# An antibody Fv against a Corynebacterium peptide ABC transporter

Our starting design is an antibody Fv whose loops sit across a helix and neighbouring strands of a Corynebacterium peptide ABC transporter, possibly a single domain of it. All structures and outcomes here are computed, not measured.

Target: MALERLTVKLHDGAVFYFNAGAALGDPSSRLDLLRDAVDTDSLFRSPDINGNMRQFLGSEVSNYHLD

Starting design: VH: QVQLQQSGPRLVRPSQTLSLTCAISGDSVSRLGIAWSWIRQSPSRGLEWLGRTILGKRRKDDYAVSVKSRITVNPDTSRNQFTLQLNSVTPEDTALYYCARSDARIPPFGGLFEYWGQGTLVTVSS VL: QSALTQPASVSGSPGQSITISCTGTSSDVGRYFYVSWYQQHPDKAPKVLLYEGKPVSSGVSSRFSGSKSGNTASLTISGLQAEDQADYHCSSDASTRTVVFGGGTKLTVL

The two are predicted to dock like this:
């Protein structure tokens, strides 16, 4: 089980799943982008695990973790 | 209404550091989720985004790969301005330099430059 | 070298429609990139016109429209007017939180 999944929960209850290592085997790059958006109160944008484009403000994120 | 006023030297010698300042009125450099960028323009390369700083709970700086070893963009909350520092310049750094503001809270998050400074033509020459 | 390719120049006559292309170098450009268009008159800073094919404000004439197909975004100017003579730049954000511009297109109105 080499791949990790990034789970993001918003304050409104929405939950999204992203491939943590989808950036060519570097799981920290997508996590780093999410962390930056949360830290700077800016927009996060990424395809989810199904390839659908998702976007939300870092200020909308309630919780995130790797599985 | 947001206005960006640039200042700085127009002639810099090779190997020196290019420093430019962008003073902000009608907004705050510390406004959360706002990106403060430097962009330059030359006949050979057209418009070239150099980098930005975004202040929030933590500061995040993003730099273009071509310059990231030499560039710093610094916010100054006390003077409500931000600066460009580009080290070890060469004649290839001769360009018209702009500061710009974008809103990283809306699409296309930091790629929509609605406010620009007046431009500063910087010549790098002996 | 720009990652977004634009024609160096295009021309048209008053009243015509013209299209300026902006082509990315990667298969992911059309799926993940938002494209913006800027107009720049001589000795002026660029002015943003469109993002993802839509005017950024009510101050942008409805004669400007945009589209995207595959790796190519297009700016269309209908009812061409003399004041449309300017340089036009496309830009896109990359997945690494950087911004790239096209090489620019000089529009001449005959």
């Amino acid at each position: 089980m080499a791949l990790e999944r990034l789970t993001v929960k918003l304050h409104d209850g929405a939950v999204f799943y992203f491939n943590a290592g989808a950036a060519l085997g570097d799981p920290s790059s997508r996590l780093d982008l999410l962390r930056d958006a949360v830290d700077t109160d800016s927009l996060f944008r990424s395809p989810d695990i199904n390839g659908n484009m998702r976007q939300f403000l870092g200020s909308e994120v309630s919780n995130y973790h790797l599985d | 209404q947001v206005q960006l006023q640039q200042s700085g030297p127009r002639l810099v010698r090779p190997s020196q550091t290019l420093s430019l300042t962008c003073a902000i009125s009608g907004d705050s450099v510390s406004r959360l989720g706002i990106a403060w960028s430097w962009i330059r323009q030359s006949p050979s390369r057209g418009l070239e985004w150099l980098g930005r700083t975004i202040l929030g709970k933590r500061r995040k700086d993003d730099y273009a790969v071509s310059v990231k070893s030499r560039i710093t963009v610094n916010p100054d909350t006390s003077r409500n301005q931000f600066t460009l520092q580009l080290n070890s310049v060469t004649p290839e750094d001769t360009a018209l330099y702009y500061c710009a503001r974008s809103d990283a809270r809306i699409p296309p998050f930091g790629g929509l430059f609605e406010y620009w400074g007046q431009g500063t033509l910087v010549t790098v020459s002996s | 070298q720009s990652a977004l390719t634009q024609p160096a120049s295009v021309s048209g006559s008053p009243g015509q429609s013209i299209t300026i292309s902006c082509t990315g170098t990667s298969s992911d450009v059309g799926r993940y990139f938002y494209v913006s268009w800027y107009q720049q008159h001589p000795d002026k800073a660029p002015k943003v016109l469109l993002y993802e094919g839509k005017p950024v404000s009510s101050g942008v004439s409805s004669r400007f429209s945009g589209s995207k197909s595959g790796n190519t975004a297009s700016l269309t100017i209908s009812g061409l007017q003399a004041e449309d003579q300017a340089d036009y730049h496309c830009s896109s954000d990359a997945s690494t939180r950087t911004v790239v511009f096209g090489g620019g297109t000089k529009l001449t109105v005959l």

Numbering is sequential along each chain. Binder residues are marked VH or VL; unmarked residues are the target's.

In CDR-H2, VH Lys57, VH Arg58 and VH Lys60 form salt bridges with Asp41, Asp39 and Asp36, respectively. VH Gly33 and VH Ala104 make backbone hydrogen bonds with Thr40 and Leu43, while VL Tyr34 rests against Arg45.

## Step 1

Is VL Tyr32→Gln/Arg97→Ile better, worse or a tie?

Result: Worse, as predicted. In the baseline, our best design so far, VL Tyr32 lies against Pro47 and Met53, and VL Arg97 against Leu33. Losing the aromatic ring may cost packing, but the variant cannot be placed reliably.

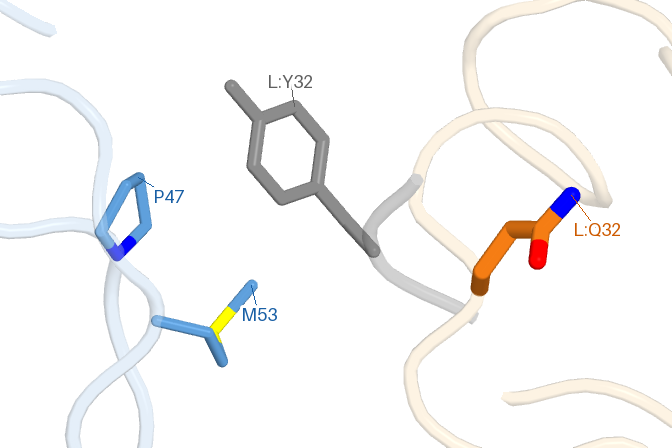
VL Tyr32→Gln overlaid on the baseline near Pro47 and Met53, with the old side chain gray, the new orange and target residues blue. These views use one predicted model apiece and draw its polar contacts as dashes; only those that persist from model to model count as bonds in the text.

## Step 2

Which way, if any, does VH Ala104→Asn/VL Arg97→Trp move binding?

Result: Downward, in the prediction. The original residues meet Leu43 and Leu33, respectively. Bulkier replacements might crowd these sites, though no dependable structure shows it.

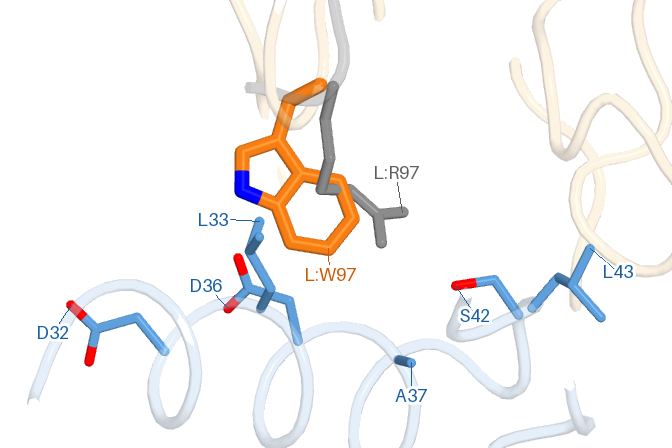
VL Arg97→Trp overlaid on the baseline near Leu33 and Asp36.

## Step 3

What does VH Arg58→Tyr/Ile106→Trp do to complex formation?

Result: It is predicted to be disfavoured. VH Arg58 holds Asp39 by a salt bridge and a backbone bond, while VH Ile106 grazes Leu43. Tyrosine cannot supply that charge, but the variant's placement is uncertain.

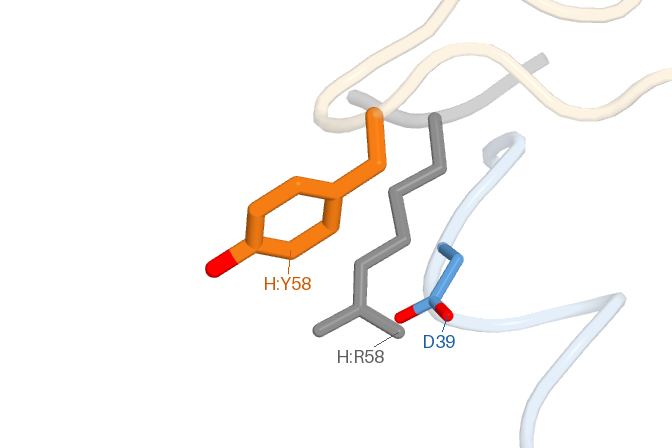
VH Arg58→Tyr beside Asp39.

## Step 4

True or false: VH Ile54→Leu/VL Ser95→Thr binds less tightly than the baseline?

Result: False; it is predicted to bind more tightly, and becomes the baseline. VH Leu54 still rests on Thr40. VL Thr95 brushes the Gly25–Pro27 loop, where serine had no lasting contact, and neighbouring VL Thr96 gains a hydrogen bond to Asp26 and packing against Leu33.

Meanwhile, VH Phe109 shifts from Leu43 and Arg45 to Ser42, and VH Arg58 loses its backbone bond. Closer engagement of CDR-L3 plausibly outweighs the losses, though neither substitution can claim the credit alone.

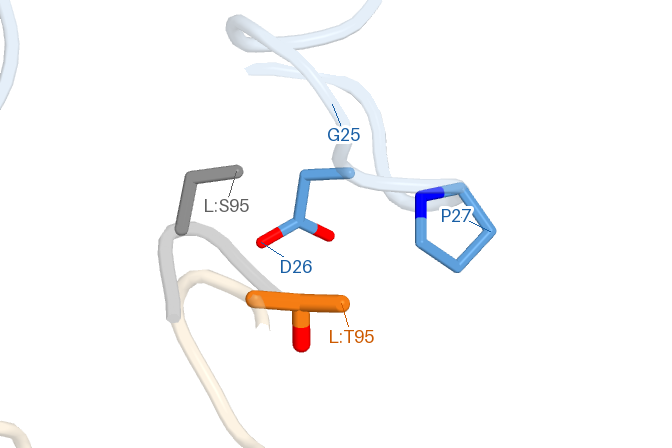
VL Ser95→Thr beside Gly25, Asp26 and Pro27.

## Step 5

Does VH Val29→Ile/VL Thr96→Ser improve recognition of the target?

Result: Yes, predicted recognition improves, and both substitutions carry forward. VH position 29 has no consistent target contact either way. VL Ser96, one methyl group smaller, stops packing against Asp26 but keeps both hydrogen bonds to it and the Leu33 contact. These contacts do not explain the gain.

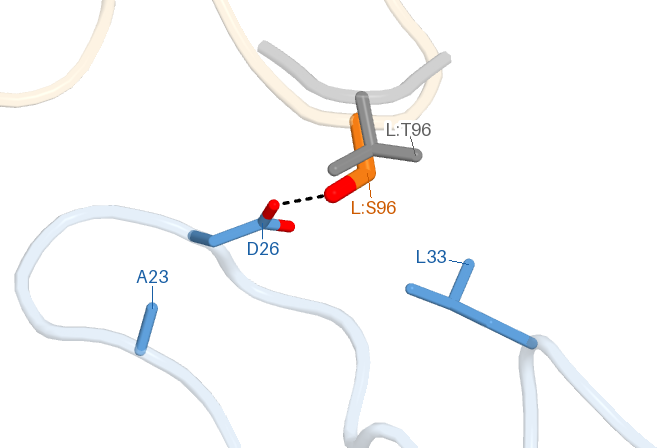
VL Thr96→Ser beside Ala23, Asp26 and Leu33.

## Step 6

Does VH Leu55→Val/VL Arg97→Lys make a weaker binder?

Result: Yes, far weaker by prediction. VL Lys97 preserves the packing and the Asp36 salt bridge that arginine now makes. VH Val55 loses a faint touch on Thr40, and VH Phe109 returns from Ser42 to Leu43 and Arg45. Such modest changes leave the size of the drop unexplained.

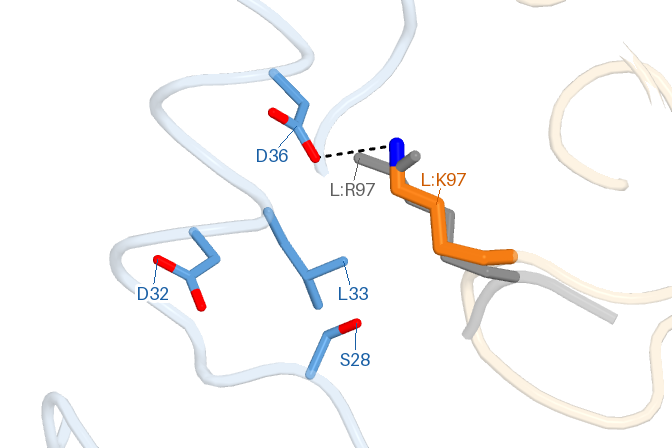
VL Arg97→Lys beside Leu33 and Asp36.

## Step 7

How would you tag VL Ser96→Arg/Arg97→Pro: better, worse or tie?

Result: Far worse, as modelled. The hydrogen bonds to Asp26 and this loop's salt bridge to Asp36 give way to glancing contacts. CDR-H2 regains some bonds, apparently too little to compensate.

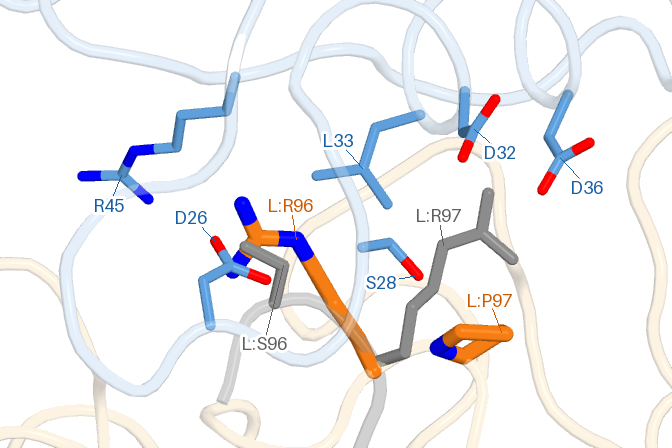
VL Ser96→Arg/Arg97→Pro beside Asp26, Leu33 and Asp36.

## Step 8

In what direction, if any, does VH Arg105→Tyr/VL Thr95→Ile move binding?

Result: Sharply downward, by computation. VH Arg105 lies against Leu57, and VL Thr95 against Pro27. A rigid ring or a larger branched side chain may fit poorly, but no trustworthy arrangement emerges.

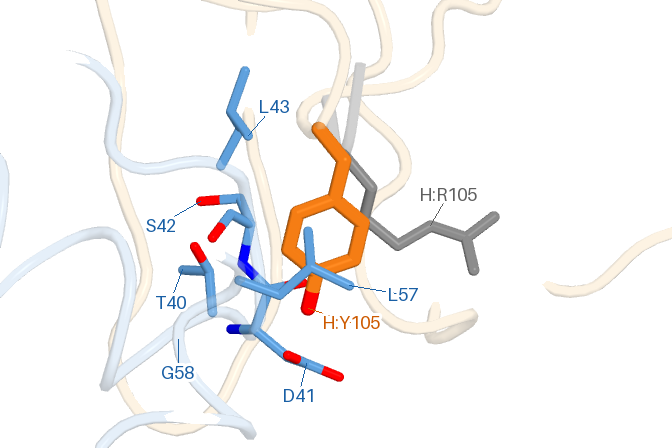
VH Arg105→Tyr overlaid on the baseline near Leu43 and Leu57.

## Step 9

How does complex formation fare with VH Arg105→Asn/VL Tyr34→Asp?

Result: It is predicted to be strongly disfavoured. VL Tyr34 both packs against and hydrogen-bonds to Arg45. Aspartate offers a complementary charge, yet the shorter replacements may fall short of Arg45 and Leu57. Their contacts remain unresolved.

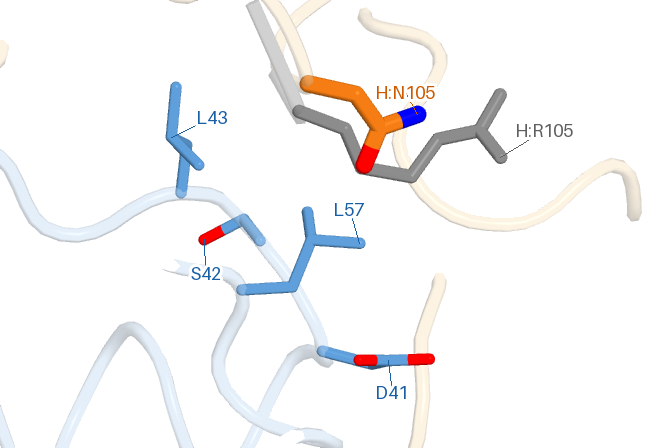
VH Arg105→Asn beside Leu43 and Leu57.

## Step 10

True or false: VH Lys57→His/VL Asp28→Val loosens binding?

Result: True; predicted binding is much looser. VH His57 keeps the backbone bond to Asp39 but loses lysine's packing there, and VL Val28 loses slight contact with Leu24 and Gly25. Removing positive charge near an acidic patch may add to the cost.

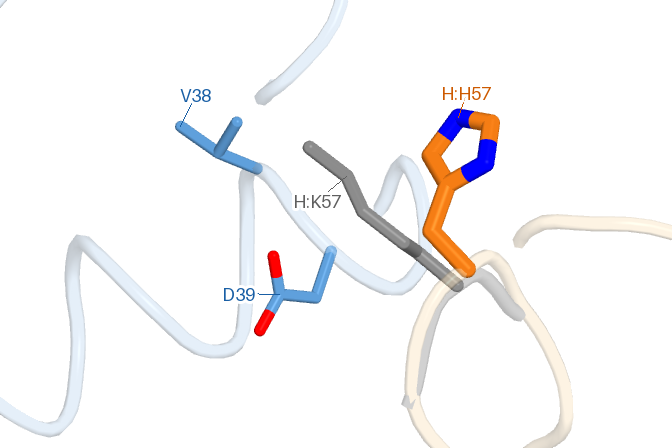
VH Lys57→His beside Val38 and Asp39.

## Step 11

Does VH Arg31→Lys/Ala104→Gly confer better recognition?

Result: No, predicted recognition worsens greatly. VH position 31 makes no stable target contact, and VH Gly104 retains the backbone bond to Leu43. Glycine may make CDR-H3 too flexible, something the contacts cannot show.

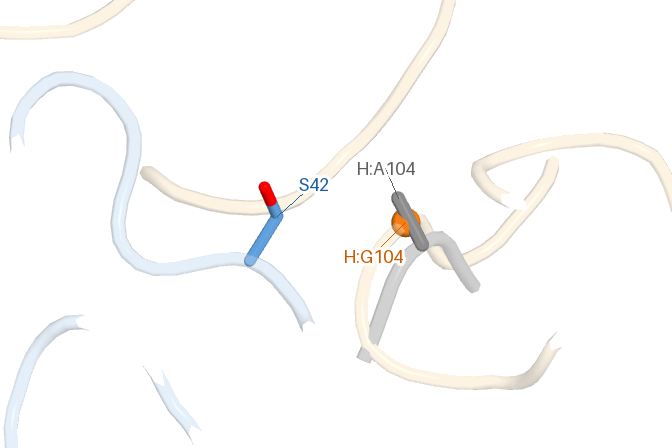
VH Ala104→Gly beside Ser42.

## Step 12

Does VH Gly33→Lys/VL Thr95→His weaken the binder?

Result: Yes, it is expected to be far weaker. VH Gly33 bonds to the Thr40 backbone, and VL Thr95 sits against Pro27. Either spot may lack room for a large side chain, though the variant has no reliable placement.

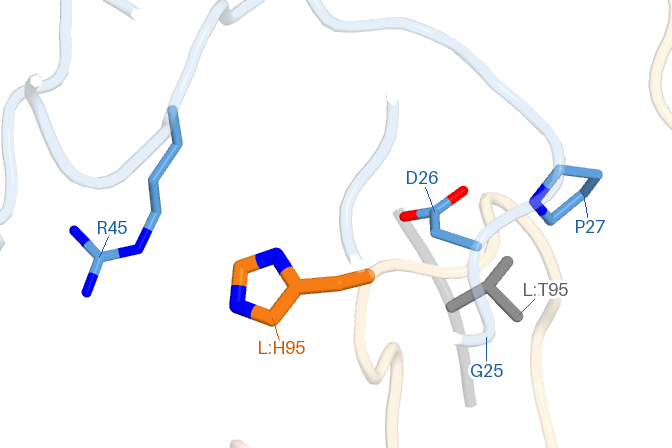
VL Thr95→His overlaid on the baseline near Asp26 and Pro27.

## Step 13

Better, worse or tie for VH Arg31→Lys/Lys60→Arg?

Result: Better, by prediction, and this becomes the baseline. VH Arg60 keeps the packing and salt bridge with Asp36. VL Arg97 keeps its own salt bridge but trades packing on Asp36 for packing and a hydrogen bond with Ser28.

The broader charged group of VH Arg60 may encourage this rearrangement, although it is not tested alone. VH Lys31 again stays off the target, and its presence here suggests that glycine was the liability in step 11.

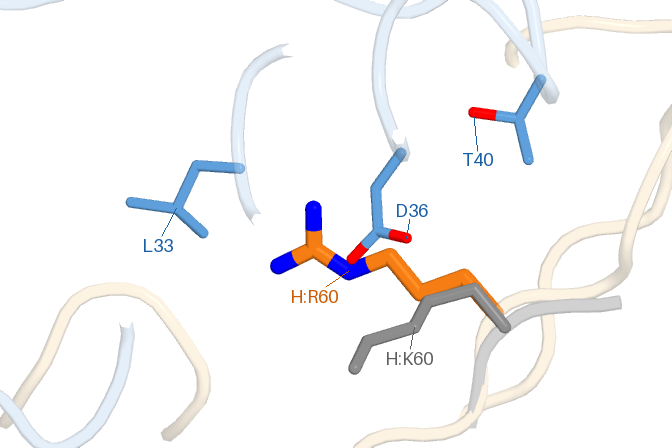
VH Lys60→Arg beside Leu33, Asp36 and Thr40.

## Step 14

Which way, if any, does VH Gly33→Ser/Leu54→Tyr shift binding?

Result: Steeply downward, as computed. Both original residues meet Thr40, so enlarging them may crowd the end of the helix. Without a convincing modelled complex, that remains an inference.

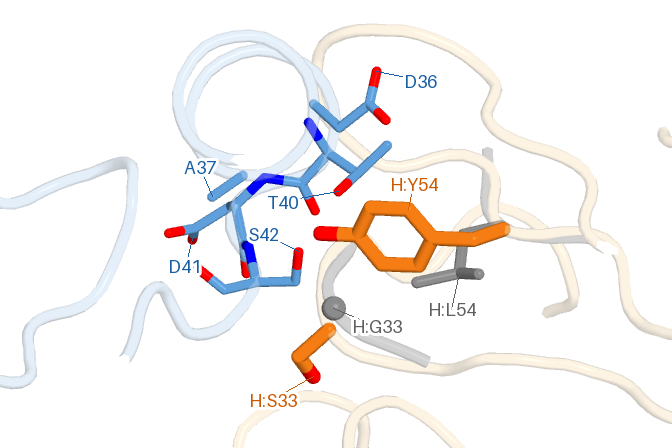
VH Gly33→Ser/Leu54→Tyr overlaid on the baseline near Thr40 and Asp41.

## Step 15

What do you expect of VH Arg58→Tyr/VL Ser96→Arg for complex formation?

Result: It is predicted to be heavily disfavoured. VL Arg96 gains a salt bridge with Asp26 and a hydrogen bond to the Arg45 backbone. However, VH Tyr58 only skims Asp39, where arginine packed, and VL Thr95 loses its packing on Pro27. A new salt bridge need not pay for losses elsewhere.

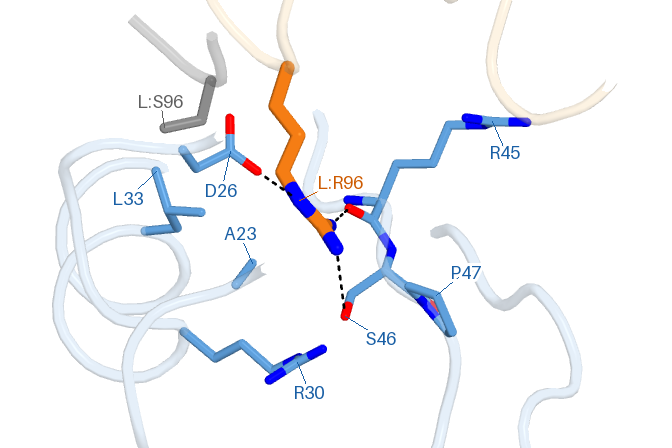
VL Ser96→Arg beside Asp26, Leu33 and Arg45.

## Step 16

Is the binder weaker with VH Ile106→Met/VL Thr95→Ala?

Result: Yes, much weaker in the prediction. VH Met106 grazes Leu43 as isoleucine did, but VL Ala95 gives up Pro27. VL Ser96 loses its backbone bond to Asp26 and its Leu33 packing, and VL Arg97 its bond to Ser28. Threonine may therefore help position the whole loop.

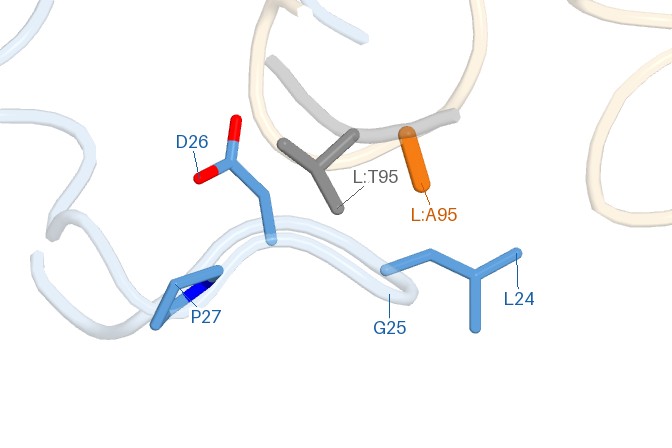
VL Thr95→Ala beside Gly25, Asp26 and Pro27.

## What this target wants

The best design comes from step 13 and is predicted to bind far better than the start. It carries VH Val29→Ile/Arg31→Lys/Ile54→Leu/Lys60→Arg and VL Ser95→Thr/Thr96→Ser.

Final design: VH: QVQLQQSGPRLVRPSQTLSLTCAISGDSISKLGIAWSWIRQSPSRGLEWLGRTLLGKRRRDDYAVSVKSRITVNPDTSRNQFTLQLNSVTPEDTALYYCARSDARIPPFGGLFEYWGQGTLVTVSS VL: QSALTQPASVSGSPGQSITISCTGTSSDVGRYFYVSWYQQHPDKAPKVLLYEGKPVSSGVSSRFSGSKSGNTASLTISGLQAEDQADYHCSSDATSRTVVFGGGTKLTVL

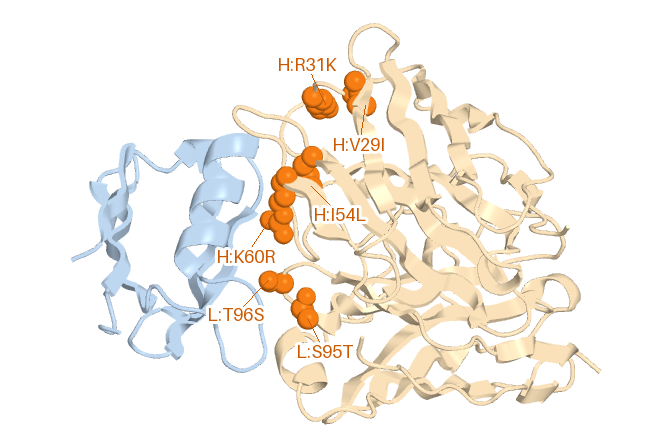
The final complex, with the target pale blue, the binder pale orange and side chains that differ from the start as orange spheres.

The predictions favour long, basic side chains facing the acidic helix: VH Lys57 and VH Arg58 against Asp39, and VH Arg60 and VL Arg97 paired with Asp36. At the adjacent loop they favour small polar residues, with VL Thr95 on Pro27 and VL Ser96 bonded to Asp26.

Around Thr40, they favour tiny VH Gly33 and aliphatic VH Leu54. Along the strands, they favour keeping VH Ala104 at Leu43, long VH Arg105 on Leu57 and aromatic VL Tyr34 on Arg45.

Because substitutions come in pairs, each preference is tentative. Still, the predictions argue against adding bulky rings at these sites, removing the basic residues, or assuming that a conservative swap is harmless.